The target is a HemN C-terminal domain-containing protein from Chloroflexota, possibly just one domain of it. The binder is a 125-residue nanobody, modelled against a site made of helices, loops and short stretches of strand.

Target sequence: MRAIDDSSVKYAAVLRLLQIWKQLPESDLSRMLRQYYLITDDFREMEDQGLLTMTFVGDEYLINTTTLGRLWLEQYSSEGNSNVI

Starting nanobody: DVQLVESGGGLVQAGGSLRLSCAASGFTFSNYIMYWGRQAPGKGREWVSGIHGSGSYSAYASSVKGRFTISRDNAKNTLYLQMNNLKPEDTALYYCAKAAGDQSAGYGGDDVDYWGQGTQVTVSS

Predicted structure:
Amino acid sequence: MRAIDDSSVKYAAVLRLLQIWKQLPESDLSRMLRQYYLITDDFREMEDQGLLTMTFVGDEYLINTTTLGRLWLEQYSSEGNSNVI
Amino acid sequence: DVQLVESGGGLVQAGGSLRLSCAASGFTFSNYIMYWGRQAPGKGREWVSGIHGSGSYSAYASSVKGRFTISRDNAKNTLYLQMNNLKPEDTALYYCAKAAGDQSAGYGGDDVDYWGQGTQVTVSS
């Protein structure tokens, strides 16, 4: 099967921050992870896969952890030997 | 009412296989992520695997990856866990769980709203 590509690296970066913080505004995630140039569609792609949820509160999206996202990250981390961010 | 009923547990020797089933009712099964979890005697609960509502994506805990396979049959409203190369440390009560709908503000790991009673798996050495 194909090796992990750029999408998997972006997913892992997002999910690691959510593992720590549980919930973060989209703007904070984009700022903290600016090297990945994240846009709303990146988070929607992850939500469609069940790896996170998006909740519109006030005037922004809050990005929330899920159990499936945590399992994904555990699996991703066990298959890789190091994280380069 | 949501009901999740597990079956297929039992006693098996190390290296053996079992297939667990979870019959679901009371909700539109294909709309929800489903999970298998387990709890060994004297241990905390752990999540084993999860699968997207469509069945197109699944993920596994590192301890079972390569040995366990989660699947679903949305036409039969049934979730499965194929367990191969079983080890004594897999001995646990296995339960299926239904993802909640949208989980919002303040939520950090409470994304399951229903779970079954469980089915016992005992792996002898």

Numbering runs sequentially along each chain and follows no antibody scheme. All structures and binding outcomes here are computer predictions, not measurements. Each trial alters the working design, the best so far, and its substitutions are carried forward only if they improve on it.

Is Y35F tolerated without loss of predicted affinity?

Result: No, predicted affinity falls sharply. In the binder's CDR1 loop, Y35 rests against target T67 and L68 and hydrogen-bonds to the L68 backbone. Phenylalanine keeps the ring but lacks the hydroxyl, and the variant cannot be placed reliably on the target. That suggests the hydrogen bond matters.

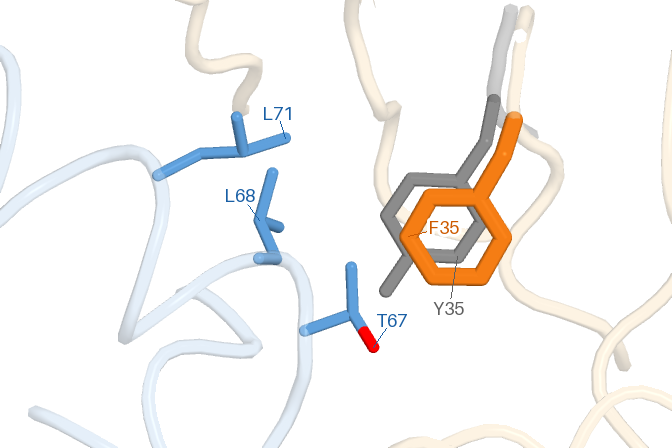
Y35F beside target T67, L68 and L71, with the old side chain gray, the new one orange and target residues blue. Dashes in these pictures mark polar contacts in a single prediction; the text follows the consensus of the predictions, so the two can differ.

What does Q103G do to modelled binding?

Result: Nothing notable; predicted binding holds steady. In CDR3, Q103 only grazes target T55, and glycine brushes target T53, T55 and N64. The glutamine side chain seems to contribute little here.

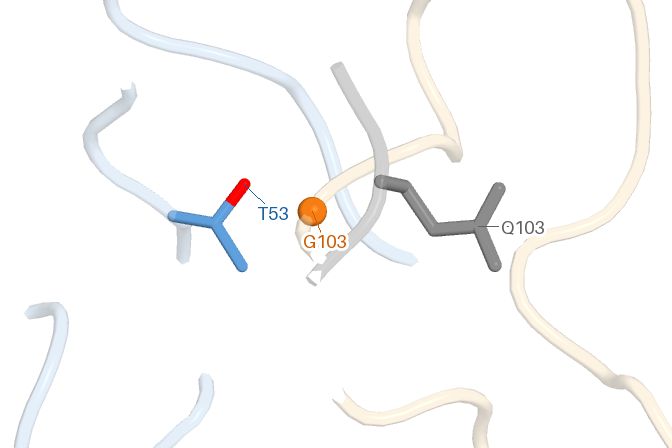
Q103G near target T53.

Does G108Y reduce the binder's predicted affinity?

Result: No, computed affinity seems steady. This CDR3 glycine lightly touches target K22 and T65, while tyrosine only skims K22. The added ring apparently finds no useful surface, and the starting nanobody remains the working design.

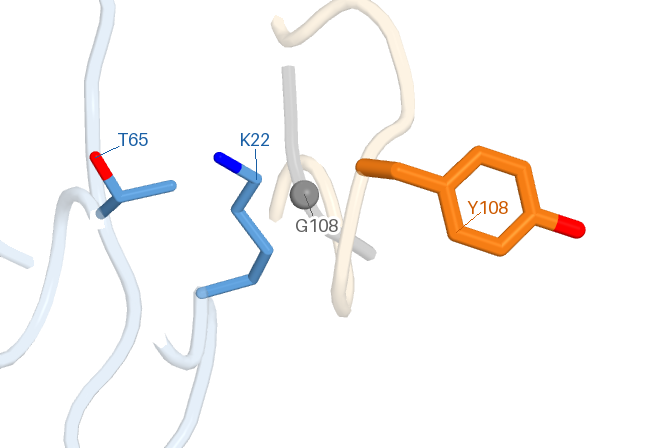
G108Y near target K22 and T65.

Is A59M tolerated without loss of modelled affinity?

Result: No, much of the predicted affinity is lost. A59 in CDR2 sets its methyl group against target L71 and W72. With methionine, no dependable binding arrangement emerges, probably because the longer side chain cannot fit against this helix.

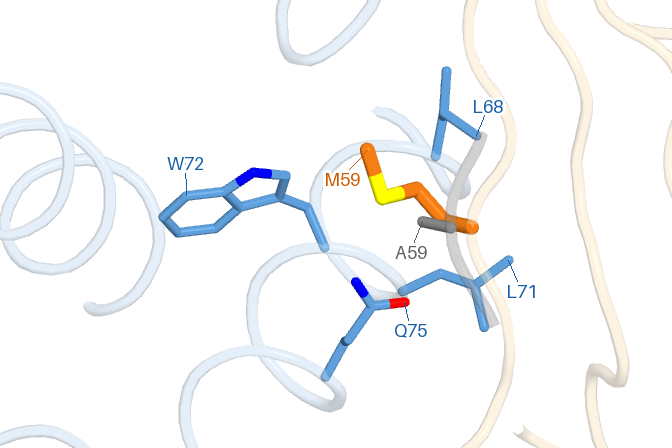
A59M with target L68, L71, W72 and Q75.

What does S56L do to predicted binding?

Result: It greatly strengthens modelled binding. Neither serine nor leucine at this CDR2 position keeps a consistent contact with the target. Elsewhere, binder A105 settles against target N64, and binder S62 loses its backbone hydrogen bond to target E74. These shifts do not readily explain so large a gain. S56L joins the working design.

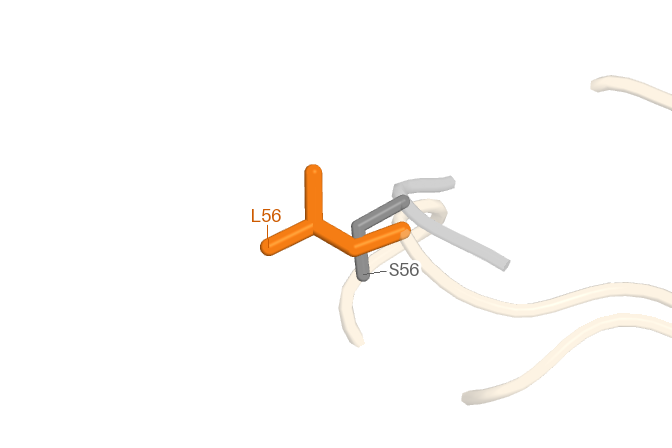
S56L, with no target residue close enough to draw.

Does A100L/D102N/A105S reduce computed affinity?

Result: No, predicted affinity seems to increase. Within CDR3, A105 leaned on target N64, whereas S105 sits against target T53 and hydrogen-bonds to both T53 and the T65 backbone. Position 100 stays out of steady contact, and position 102 trades a faint touch on target T53 for others on E47 and G50.

Binder Y35 also gains contact with target L71, binder Q103 meets target E47, and the backbone bond from binder S62 returns. The serine hydroxyl plausibly suits its polar surroundings, but this trial cannot apportion credit. All three substitutions are carried forward.

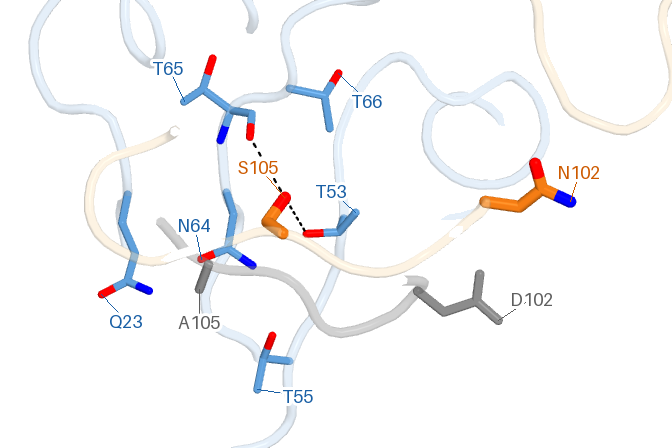
A105S and D102N near target T53, N64 and T65.

Is G50V tolerated without loss of predicted affinity?

Result: No, modelled affinity drops steeply. The binder's G50, in CDR2, lies just within reach of target L68 and L71. The valine variant has no convincing placement, suggesting there is no room for a branched side chain.

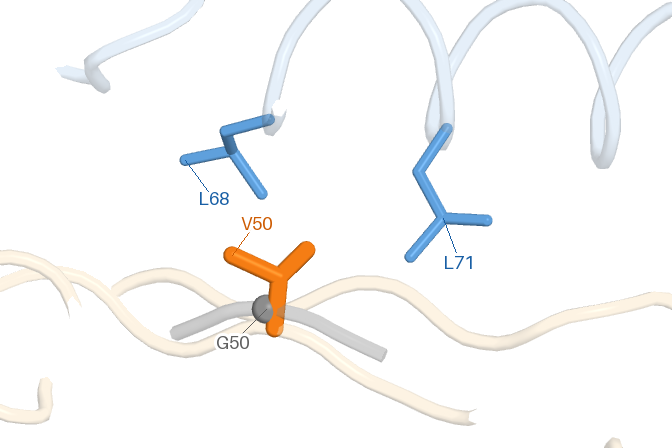
G50V facing target L68 and L71.

What does Y35V do to computed binding?

Result: It weakens predicted binding severely. Valine still touches target T67 but gives up L68, L71 and the backbone hydrogen bond. New salt bridges, from binder K65 to target E79 and binder D111 to target R70, do not compensate. Together with Y35F, this suggests the position needs both tyrosine's reach and its hydroxyl.

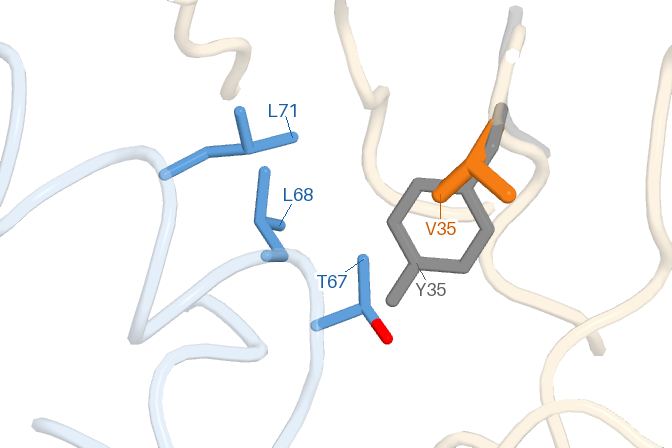
Y35V beside target T67, L68 and L71.

Does Y57L reduce the binder's modelled affinity?

Result: No, predicted affinity seems unchanged. In the working design, Y57 of CDR2 lies against target Q49. Leucine keeps that contact and adds target L51 and L68, so a nonaromatic hydrophobic side chain appears adequate. With no clear gain, tyrosine stays.

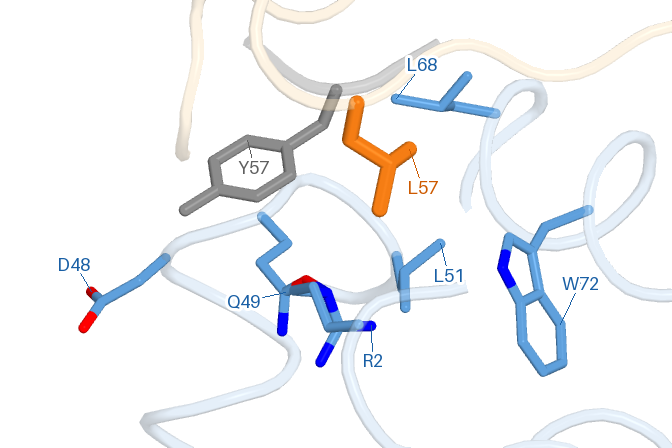
Y57L among target residues including Q49, L51 and L68.

Is N102D/S104Y/S105A tolerated without loss of computed affinity?

Result: No, the predicted loss is large. None of the new CDR3 residues holds a steady contact, and binder Q103 leaves target E47. Alanine cannot make serine's hydrogen bonds to target T53 and T65. That is a likely cost, though it cannot be separated from the other substitutions.

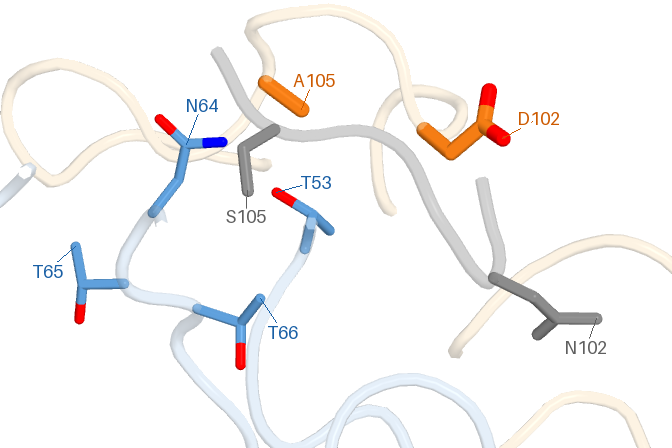
S105A and N102D near target T53, N64, T65 and T66.

What does Y35D/Y57E/S105D do to modelled binding?

Result: It drastically weakens predicted binding. The original residues touched uncharged parts of the target, including L68, Q49 and T53, and the variant yields no trustworthy complex. Burying negative charges there is probably costly, as is losing Y35, but no single substitution can be blamed.

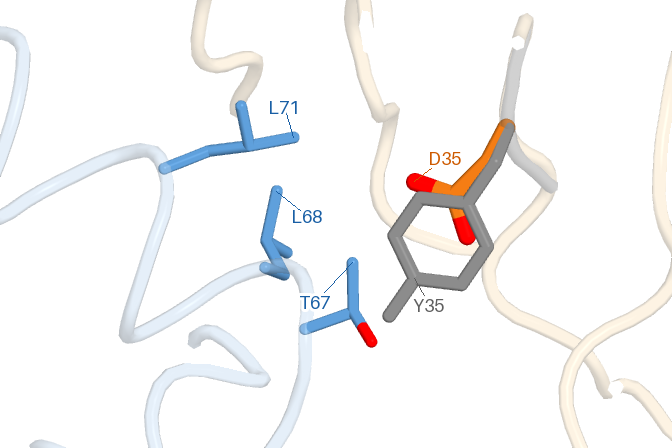
Y35D laid onto the earlier design's pose, beside target T67, L68 and L71.

Does G108Y reduce predicted affinity in the current working design?

Result: Yes, computed affinity seems to decrease. Glycine's light touch on target K22 disappears, and binder Y35, Q103 and S105 lose their packing with target L71, E47 and T53, respectively. Those contacts arose after the first G108Y trial, which may be why a once neutral substitution now carries a cost.

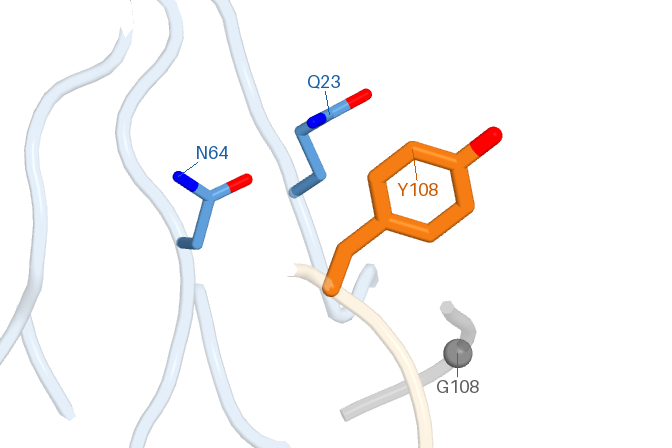
G108Y near target Q23 and N64, with the old binder laid onto the new pose.

Is A59G tolerated without loss of modelled affinity?

Result: No, predicted affinity is lost. Alanine's snug contact with target L71 and W72 gives way to glancing ones with L68, L71 and Q75. Since methionine also fared poorly, a methyl group looks like the size this space accommodates best.

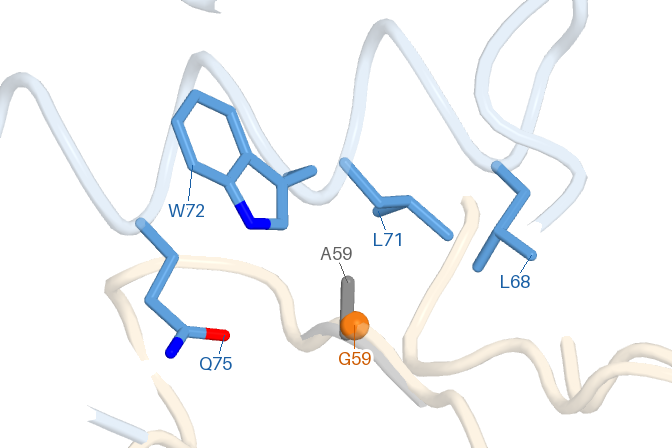
A59G with target L68, L71, W72 and Q75.

What does D111N do to predicted binding?

Result: It greatly weakens computed binding. D111 in CDR3 nestles against target T66 and T67, hydrogen-bonding to the side chain and backbone of T67. Asparagine is similar in size yet holds none of these contacts, and binder S105 also loosens its grip. The site seems to need a charged carboxylate, with both oxygens able to accept hydrogen bonds.

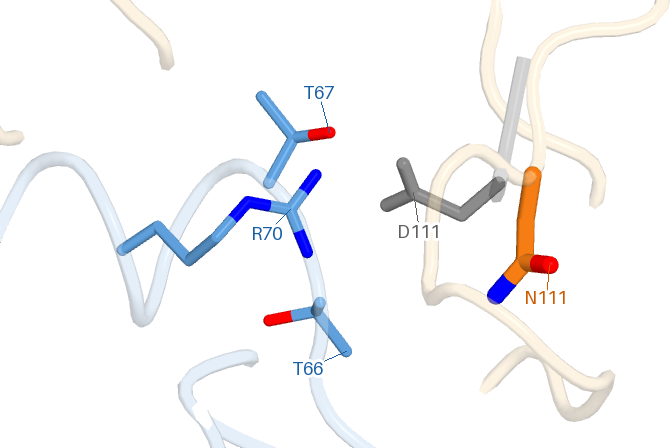
D111N beside target T66, T67 and R70.

Does I33M/S105L/D111G reduce the binder's computed affinity?

Result: Yes, predicted affinity seems to fall a long way. In CDR1, M33 preserves isoleucine's contacts with target G50 and L68, but binder positions 105 and 111 lose their hydrogen bonds. The nanobody shifts, and its D110 takes up the target T67 backbone without rescuing the result. The lost polar contacts are the likelier cause, though I33M is untested alone.

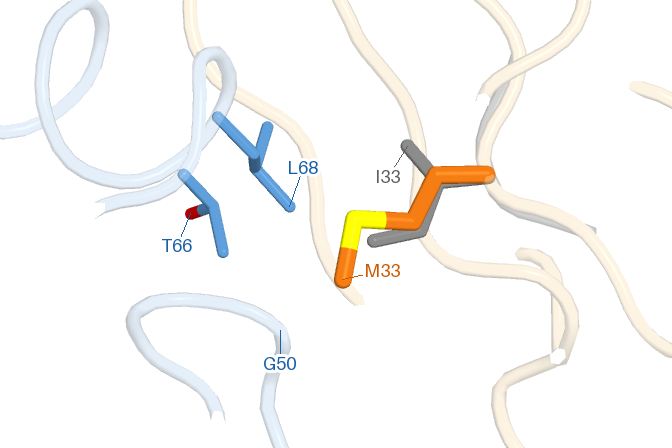
I33M near target G50, T66 and L68.

Is A99S tolerated without loss of predicted affinity?

Result: Yes, and modelled affinity even improves. Neither residue at this CDR3 position engages the target consistently, so the contacts offer no explanation. A99S enters the working design.

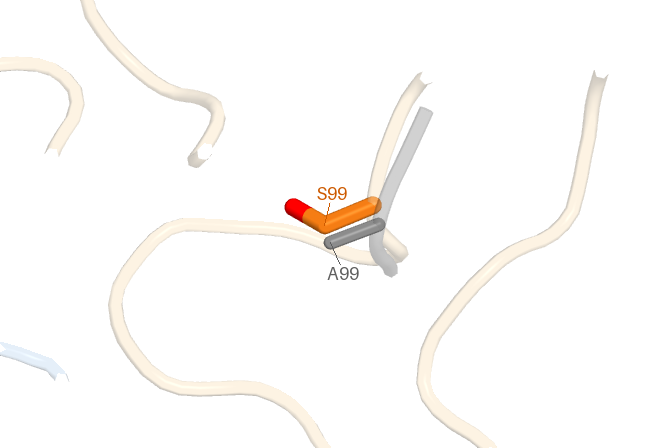
A99S, with no target residue near enough to show.

What does G108D do to computed binding?

Result: It weakens predicted binding. Aspartate, like glycine, only grazes target K22, and no salt bridge forms despite their opposite charges. The contacts leave the loss unexplained, though the loop may benefit from glycine's flexibility.

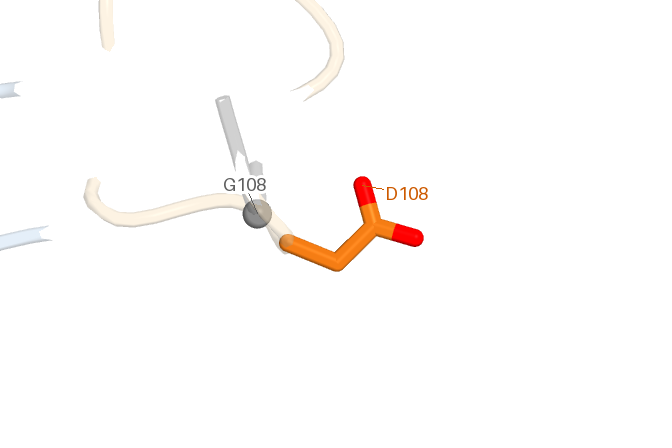
G108D, with no target residue within drawing range.

Does H52R/Y57H/D111N reduce modelled affinity?

Result: Yes, predicted affinity seems to decrease sharply. In the working design, H52 of CDR2 hydrogen-bonds to the target D48 backbone and joins binder Y57 against target Q49. The variant cannot be positioned with confidence. D111N was already very damaging alone, so this says little about the other substitutions.

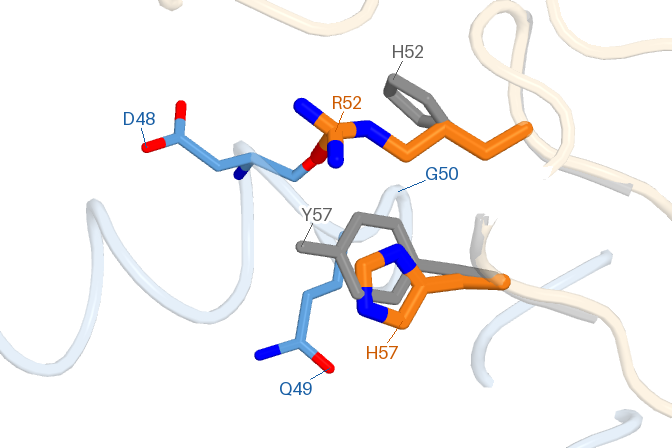
H52R and Y57H near target D48, Q49 and G50.

Is D111H tolerated without loss of computed affinity?

Result: No, predicted affinity suffers heavily. Histidine loses aspartate's hold on target T66 and T67. The hydrogen bonds from binder S105 go too, as does the one from the binder's G109 backbone to target R70. A bulkier, mostly neutral ring appears no more able than asparagine to replace the carboxylate.

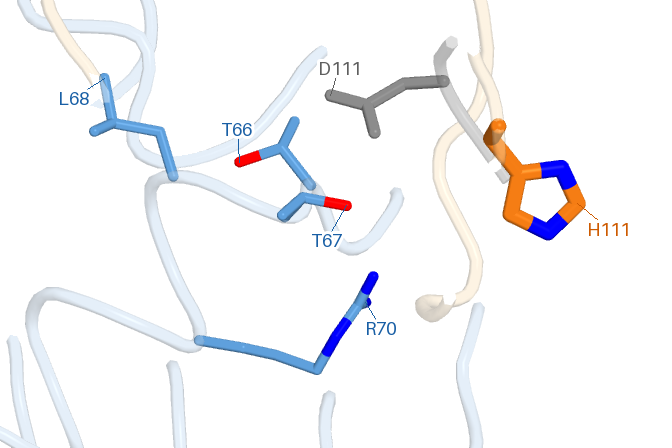
D111H beside target T66, T67, L68 and R70.

The best design overall carries S56L/A99S/A100L/D102N/A105S and is predicted to bind far better than the starting nanobody.

Final sequence: DVQLVESGGGLVQAGGSLRLSCAASGFTFSNYIMYWGRQAPGKGREWVSGIHGSGLYSAYASSVKGRFTISRDNAKNTLYLQMNNLKPEDTALYYCAKSLGNQSSGYGGDDVDYWGQGTQVTVSS

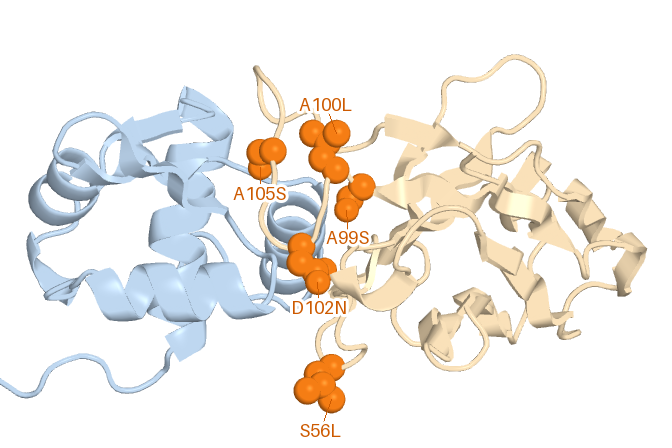
The final complex, with the target pale blue, the binder pale orange and side chains that differ from the start as orange spheres.

The predictions favor a binder that fits closely around target T66 to W72. That means tyrosine at binder position 35 to reach the target L68 backbone, aspartate at 111 to accept hydrogen bonds from target T67, and small residues facing the helix: glycine at 50 and alanine at 59. Binder I33 and H52 and framework residues W47, Y60, S62 and K65 add contacts, though none was tested alone. Position 57 takes tyrosine or leucine.

The predictions also favor binder L56 and S99, for reasons direct contacts do not reveal, and S105 together with L100 and N102, which places a hydroxyl by target T53 and T65. They argue against crowding positions 50 and 59, trimming 59 to glycine, replacing G108 in the improved CDR3, introducing several acidic residues against uncharged surface, and giving up the hydrogen bonds of Y35 or D111.